The target was the Hpt domain-containing protein from Candidatus Kryptonium thompsoni.

Target sequence: MGDIPADEWKKLIKFFIDTAEEKVNQMKKALETKDLKVIQLYAHQLKGSGEAFGFQEITEISELIEQKCILDSCSDDELCKMIQKLSDTIEKFKSRYIN

Starting antibody Fv, with heavy (HC) and light (LC) chains each numbered sequentially: VH: QVQLVQSGAEVKKPGASVKVSCKASGYSFDDLVISWVRQAPGQGLEWMGVIPSPDAILYAQKLQGRVTMTTDTSTSTAYMELRSLRSDDTAVYYCARMVRMSLDVWGQGTTVTVSS VL: DIQMTQSPSSLSASVGDRVTITCRASEDIGKALSWYQQKPGKAPKLLIYAADKLQTGVPSRFSGSGSGTDFTLTISSLQPEDFATYYCQQYYSLYTFGQGTKLEIK

The two are predicted to dock like this:
Amino acid sequence: MGDIPADEWKKLIKFFIDTAEEKVNQMKKALETKDLKVIQLYAHQLKGSGEAFGFQEITEISELIEQKCILDSCSDDELCKMIQKLSDTIEKFKSRYIN
Amino acid sequence: QVQLVQSGAEVKKPGASVKVSCKASGYSFDDLVISWVRQAPGQGLEWMGVIPSPDAILYAQKLQGRVTMTTDTSTSTAYMELRSLRSDDTAVYYCARMVRMSLDVWGQGTTVTVSS
Amino acid sequence: DIQMTQSPSSLSASVGDRVTITCRASEDIGKALSWYQQKPGKAPKLLIYAADKLQTGVPSRFSGSGSGTDFTLTISSLQPEDFATYYCQQYYSLYTFGQGTKLEIK
Repeated sequence: MGDIPADEWKKLIKFFIDTAEEKVNQMKKALETKDLKVIQLYAHQLKGSGEAFGFQEITEISELIEQKCILDSCSDDELCKMIQKLSDTIEKFKSRYIN
Repeated sequence: QVQLVQSGAEVKKPGASVKVSCKASGYSFDDLVISWVRQAPGQGLEWMGVIPSPDAILYAQKLQGRVTMTTDTSTSTAYMELRSLRSDDTAVYYCARMVRMSLDVWGQGTTVTVSS
Repeated sequence: DIQMTQSPSSLSASVGDRVTITCRASEDIGKALSWYQQKPGKAPKLLIYAADKLQTGVPSRFSGSGSGTDFTLTISSLQPEDFATYYCQQYYSLYTFGQGTKLEIK
């Protein structure tokens, strides 16, 4: 767990979190049509940007989702739960780092 | 494995502009957060700014107003443009990937020489 | 701005020596500090992040310690390839680099 950053970083972190919320919404929509490539893409992007800021939990969940999509190795139900866990984790980080 | 390859050396006159490119090779450009760092001859490292996207950029206060950082995701390339060049802008310019707030992958550097 | 002051500015040492380089921040930065190695004509290489965590692929003879304002990079047994300039960097409030420590062969 890293230290809470100084205010100069908070603008970028807010941008990351807002973008992450949008990407998770798109992943939920893509699951309705089982578009695993779209889910994989957004999970890959969140893994990378989470890693940039050291948000380990976001990075770990995103990596798991990405791998499950690549392998086509879990049910829609399992994938829905992982995407929801990612959404909840982003909301937790929003509360911690934005206010 | 991510590699960052920068454009070649540039020689400029005072008052000109320079635009340095940084091309990511490998799979994951669209998730890269790129910082730019410069190093004057015989001197230490100076951070210039960071661009996670076109809509979220931070510039070093000293360079605000003279620097523009952009990305082109279709070519996997980041750009840094420095305007109104002065002789003390002579430096090697690096792009670097941000991981856990540190800079883990660096381009090879681009030498920019500003002389009359 | 947070200033980072390194000590010493230069150092001569022999292969096999234990080397210690320090970095002081002008204000409390927690553990938001990284160390880089730079050889002439080359880009910096990340060694240590979060004050004391070893970057993947970096030899275990490198270690970091410290928190708050005082930080140390240690090389436990100097190798020929370790002669370089070393920089600390704070990332608590944007980025500031130390001025560097040049490590030379004796």

All structures and binding effects described here were computed, not measured.

The first step was LC L94I, in CDR-L3, where the leucine lay against target Glu8 and Trp9. The variant ranked worse. Isoleucine kept Glu8 but lost Trp9, and the neighbouring LC Tyr91 and Tyr92 lost backbone hydrogen bonds to the target. Branching so close to the backbone probably unsettled the loop.

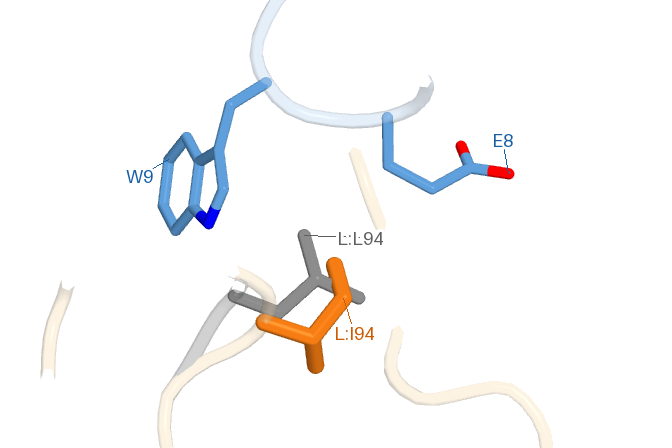
LC L94I beside target Glu8 and Trp9, with the old side chain gray, the new one orange and target residues blue. Here and below, any dashes link polar atoms that lie close in one sampled model; some don't hold up in repeat predictions, and the text doesn't count them.

LC A32V enlarged a CDR-L1 alanine that only grazed target Asp3. The ranking stayed about the same, and the parent was kept. Valine made fuller contact with Asp3, but extra hydrocarbon against a charged loop residue presumably offered little.

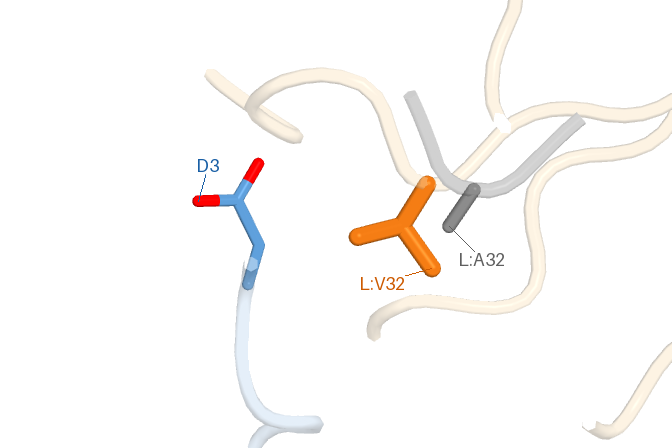
LC A32V next to target Asp3.

In CDR-H3, HC M98R replaced a methionine resting on target Ala52 and Phe53. The predicted effect was strongly negative. The model could no longer place the antibody reliably, most likely because this nonpolar patch offered nothing to compensate a buried charge.

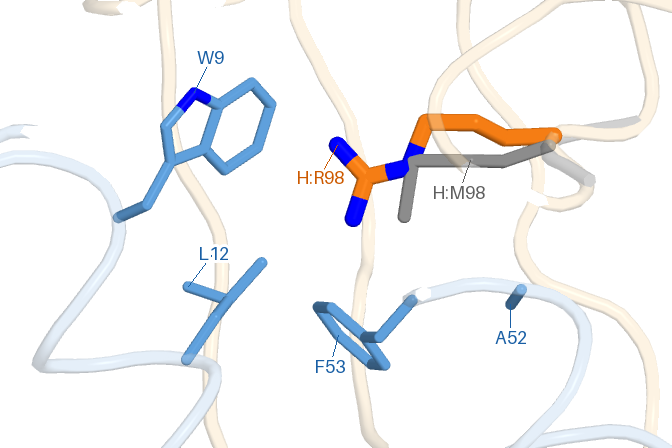
HC M98R, overlaid on the parent's pose, with target Trp9, Leu12, Ala52 and Phe53.

HC S28K/L58A changed a CDR-H1 serine touching target His44 and a CDR-H2 leucine covering target Trp9 and Leu12. Predicted binding was essentially unchanged, so the parent stayed. Lysine still met His44, while alanine only just reached Leu12. Unless the two effects cancelled, the leucine's bulk was dispensable here.

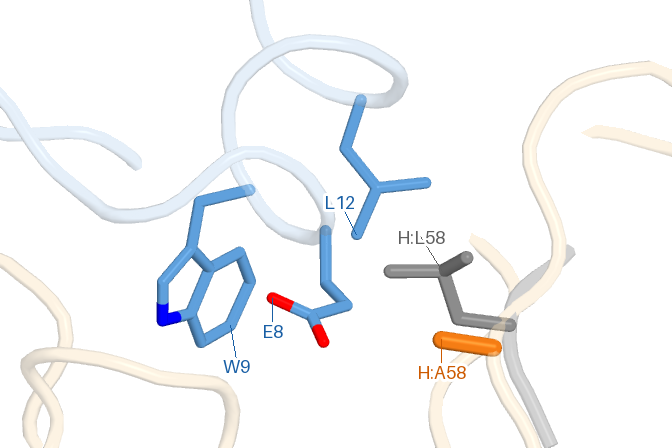
HC L58A near target Glu8, Trp9 and Leu12.

Next came HC F29L/D31G, both in CDR-H1. The phenylalanine had no consistent target contact, and the aspartate sat against target Gln45 and Gly48. The pair was predicted to bind better and became the parent. HC Leu29 also stayed off the target, while HC Gly31 lightly brushed His44, Gly48 and Ser49. Removing a charged side chain may have let the loop settle against the helix, though an internal effect of F29L could not be excluded.

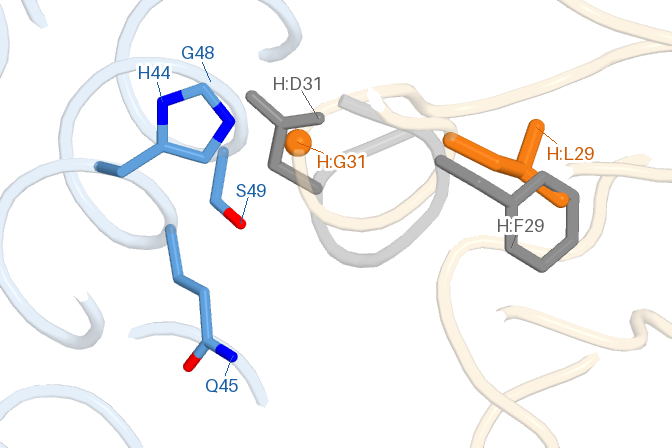
HC F29L/D31G with target His44, Gln45, Gly48 and Ser49.

HC S28N was combined with LC Y91F. The serine now only skimmed target His44, and the tyrosine's backbone hydrogen-bonded to target Trp9. This variant ranked level with the parent and was set aside. Asparagine leaned more fully on His44, and phenylalanine preserved the bond, as expected for one that did not involve the hydroxyl.

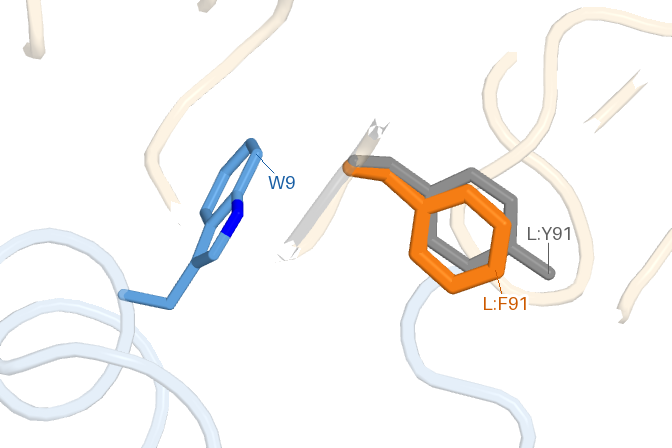
LC Y91F beside target Trp9.

HC R100W was paired with LC S93N. The arginine touched target Gly54 and made backbone-to-backbone hydrogen bonds with Glu51 and Ala52, while the serine hydrogen-bonded to target Glu8. The modelled interface deteriorated. Tryptophan kept the backbone bonds and reached target Met1, but asparagine traded the Glu8 bond for contact with Ala6, and LC Tyr92 lost its bond to Ala6. The CDR-L3 losses offered one explanation, although either substitution could have been responsible.

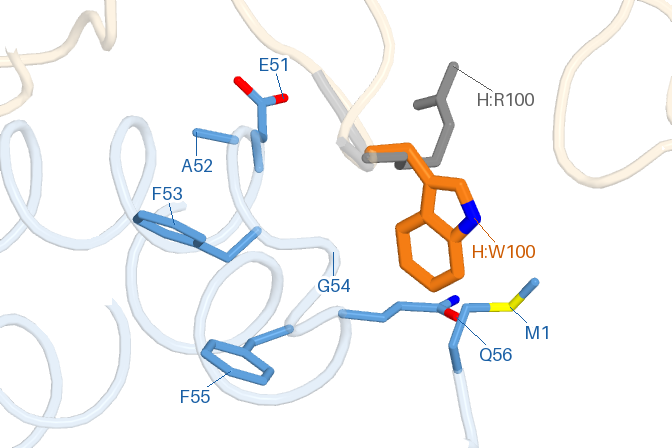
HC R100W with target Met1 and the stretch from Glu51 to Gln56.

HC V99A trimmed a CDR-H3 valine lying against target Glu51. The predicted effect was neutral, and the substitution was not adopted at this step. Alanine still touched Glu51, and HC Arg100 gained a salt bridge to it. The valine's methyl groups apparently contributed little.

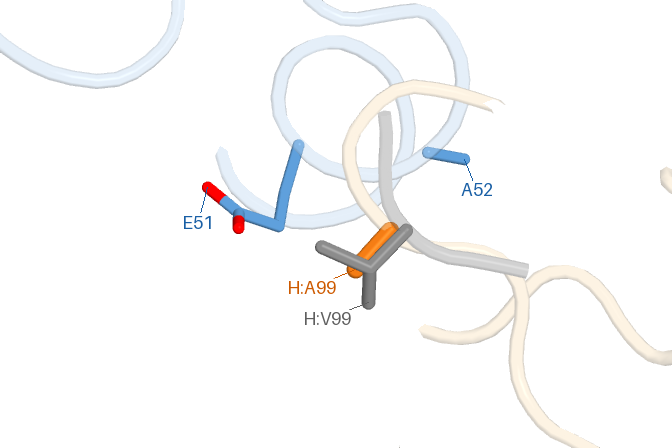
HC V99A beside target Glu51 and Ala52.

HC R100W/M101E altered adjacent residues whose backbones both bonded to target Ala52; the methionine side chain also nestled against target Trp9 and Phe53. By the model, this variant was far less likely to bind. No dependable binding geometry emerged. Since R100W had been compatible with docking earlier, the likelier cause was a carboxylate forced between aromatic rings.

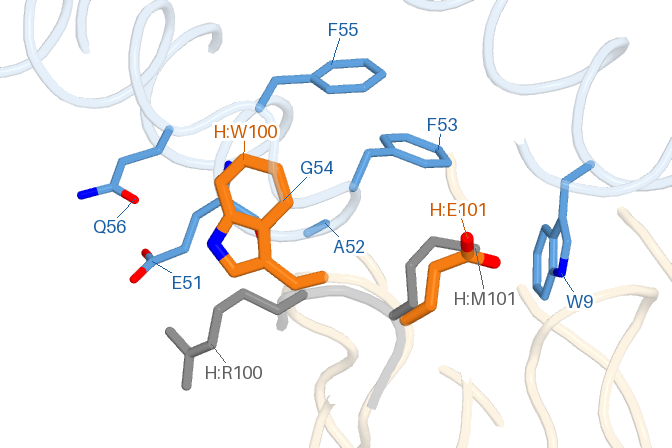
HC R100W/M101E, overlaid on the parent's pose, with target Trp9 and Glu51 to Gln56.

HC V99I with LC L94D changed the valine on target Glu51 and the leucine on target Glu8. The result ranked far worse. Isoleucine kept its contact, but aspartate left Glu8 and scarcely reached Trp9, and LC Tyr91 and Ser93 lost hydrogen bonds. Repulsion between the aspartate and Glu8 was plausible, though the substitutions were not tested separately.

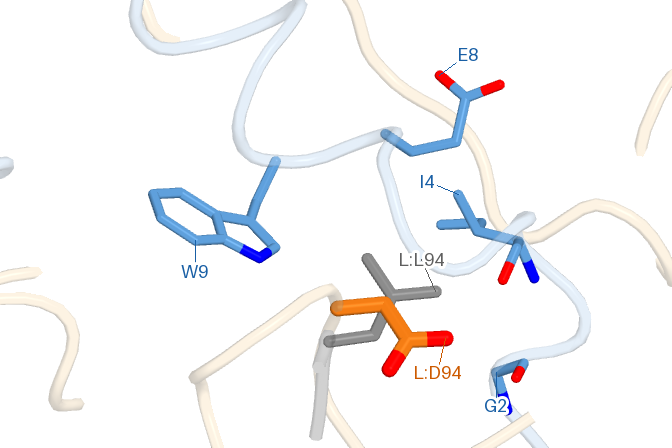
LC L94D among target Gly2, Ile4, Glu8 and Trp9.

HC P52E/V99A replaced a CDR-H2 proline touching target Leu12, together with the valine on target Glu51. The modelled interface improved, and both substitutions were carried forward. The glutamate extended along target Leu12, Phe15, Phe16 and Phe53 and hydrogen-bonded to the Phe16 backbone. HC Gly31 gained a backbone bond to target Ser49, while HC Ala99 made only slight contact. Because V99A alone had been neutral, P52E probably supplied the gain, its methylenes covering nonpolar surface while its tip found a polar partner.

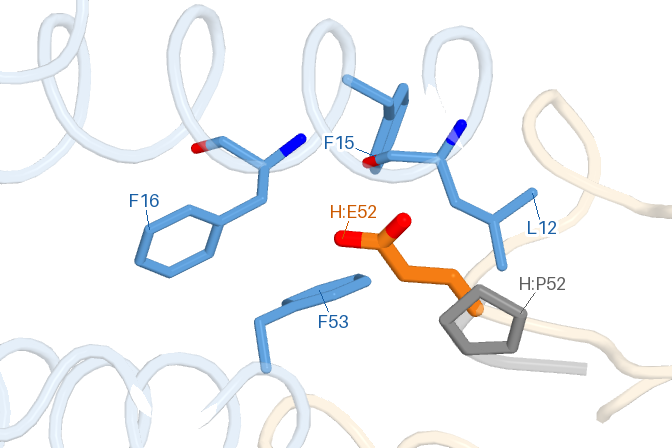
HC P52E with target Leu12, Phe15, Phe16 and Phe53.

Further along CDR-H2, HC A56M lengthened an alanine in contact with target Leu12 and Phe15. It ranked better and became the new parent. Methionine met the same residues, probably covering them more completely with its flexible, nonpolar chain. HC Ser28 also gained a backbone hydrogen bond to target His44, although HC Ile57 lost one to Lys11.

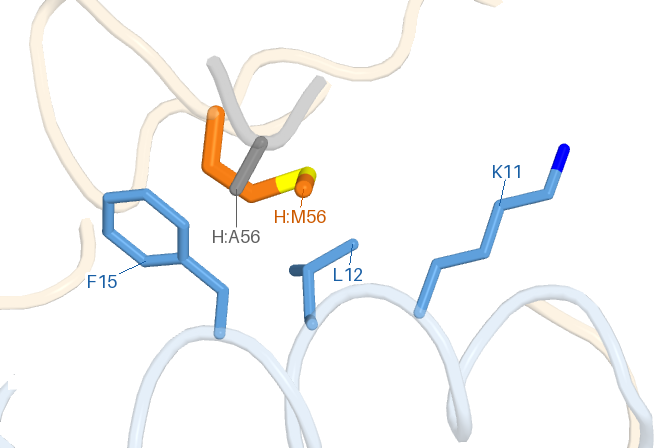
HC A56M beside target Lys11, Leu12 and Phe15.

HC G31K/L58R changed the glycine bonded to target Ser49 and the leucine now lying on target Glu8 and Leu12. The pair was predicted to bind much worse. Lysine lost the Ser49 bond, HC Tyr27, Ser28 and Asp30 lost contacts with target His44 and Gln45, and arginine retained only Leu12. A long side chain at HC 31 may have pushed CDR-H1 off the helix, though the arginine could have contributed.

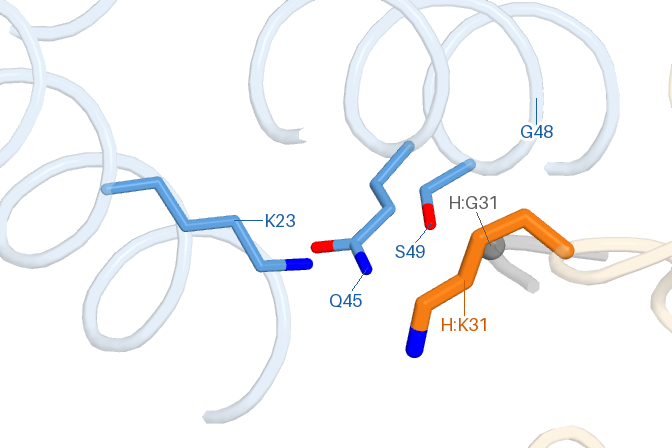
HC G31K with target Lys23, Gln45, Gly48 and Ser49.

HC S28R came with LC S93G. The HC serine touched target His44 and bonded to it through its backbone, while the LC serine only grazed target Ala6, Glu8 and Trp9. The predicted effect was negative. Arginine stayed against His44 without the bond, glycine gained a backbone bond to Trp9, and HC Val33, Val50 and Glu52 lost hydrophobic contacts. Lysine and asparagine at HC 28 had appeared tolerated in earlier parents, so the cause remained unclear.

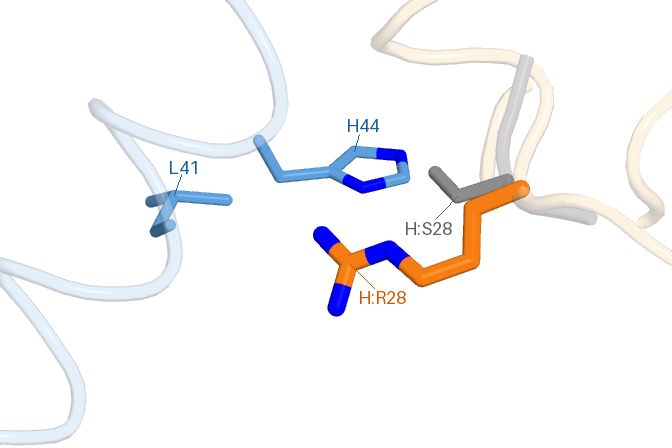
HC S28R near target Leu41 and His44.

HC E52W/R100Y replaced the glutamate bonded to the target Phe16 backbone and the arginine salt-bridged to target Glu51. The modelled interface deteriorated sharply. Tryptophan contacted Phe15, Phe16, Ser49 and Phe53 but lost Leu12 and the hydrogen bond, and tyrosine kept the backbone bonds without the salt bridge. Added aromatic surface seemed a poor exchange for these polar interactions, although the loss could not be assigned to either site.

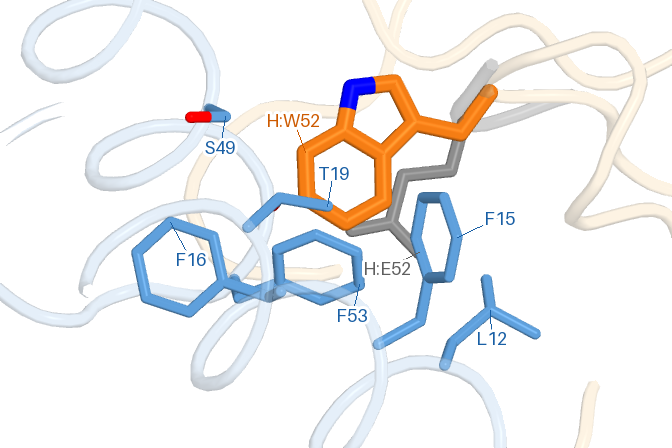
HC E52W with target Leu12, Phe15, Phe16, Thr19, Ser49 and Phe53.

HC S53G/M98Y changed a serine against target Phe15 and the methionine spanning target Trp9, Ala52 and Phe53. The model judged binding far less likely. Glycine fell out of contact, tyrosine retained only Ala52, and HC Glu52 lost its bond to Phe16. A rigid ring may have fitted poorly where methionine could bend, while glycine may also have loosened CDR-H2.

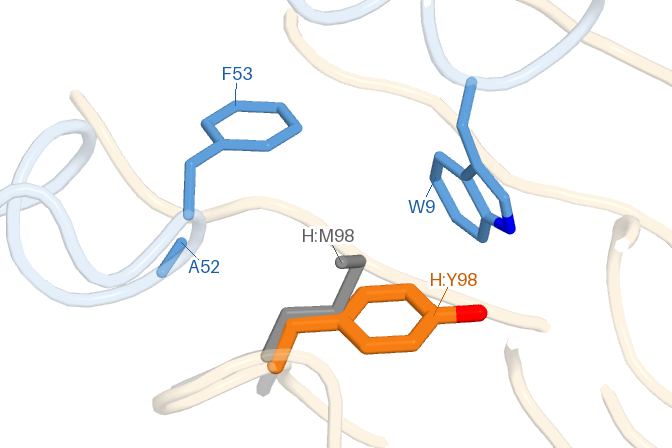
HC M98Y beside target Trp9, Ala52 and Phe53.

LC L94N replaced the leucine that lay on target Glu8 and bonded to Trp9 through its backbone. It ranked far below the parent. Asparagine kept the bond but lost Glu8, and several HC contacts rearranged. With isoleucine also unfavorable, and aspartate as part of a pair, the site seemed to need both leucine's nonpolar character and its shape.

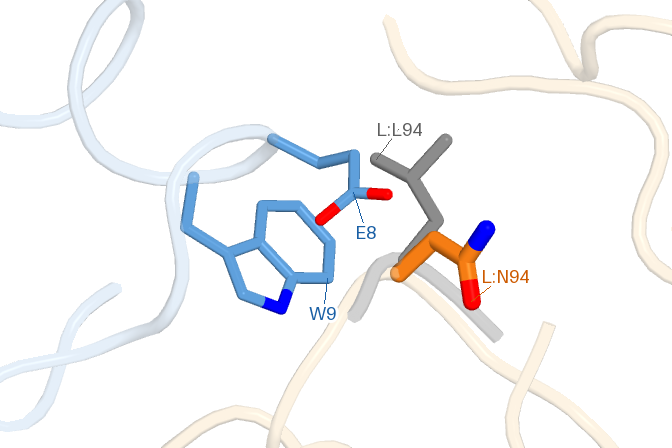
LC L94N beside target Glu8 and Trp9.

The best design overall was the parent established by HC A56M, carrying HC F29L/D31G/P52E/A56M/V99A and an unchanged LC. It ranked far better than the start, and its interface was predicted with confidence.

Final sequence: VH: QVQLVQSGAEVKKPGASVKVSCKASGYSLDGLVISWVRQAPGQGLEWMGVIESPDMILYAQKLQGRVTMTTDTSTSTAYMELRSLRSDDTAVYYCARMARMSLDVWGQGTTVTVSS VL: DIQMTQSPSSLSASVGDRVTITCRASEDIGKALSWYQQKPGKAPKLLIYAADKLQTGVPSRFSGSGSGTDFTLTISSLQPEDFATYYCQQYYSLYTFGQGTKLEIK

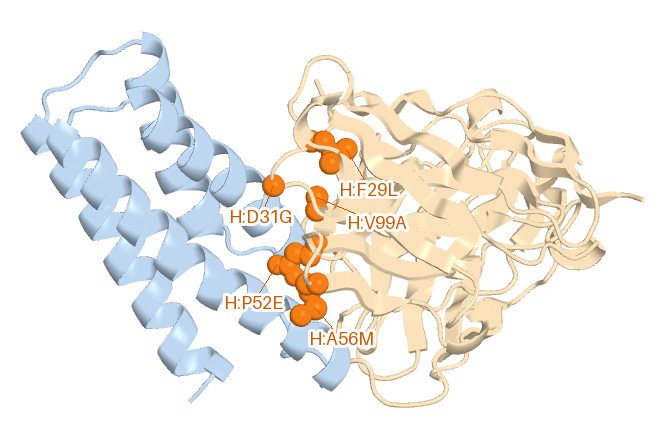
The whole final complex, with the target pale blue, the antibody pale orange and side chains that differ from the start as orange spheres.

Taken together, the predictions favored flexible side chains over the target's hydrophobic surface of Trp9, Leu12, Phe15, Ala52 and Phe53. Methionine suited HC 56, 98 and 101, and glutamate suited HC 52, where it could also bond to the target Phe16 backbone. Around that core, they favored glycine at HC 31, close to target Gly48 and Ser49, and leucine at LC 94, against target Glu8. Backbone hydrogen bonds held the edges, from CDR-H1 to target His44 and Ser49, CDR-H3 to Glu51 and Ala52, and CDR-L3 to Ala6 and Trp9, with HC Arg100 adding a salt bridge to Glu51. HC 99, LC 32 and LC 91 appeared to tolerate conservative changes.

The predictions argued most clearly against arginine at HC 98 and isoleucine or asparagine at LC 94. On the weaker evidence of paired substitutions, they also disfavored charge at HC 101 or LC 94, a long side chain at HC 31, and large aromatic rings at HC 52, 98 or 100.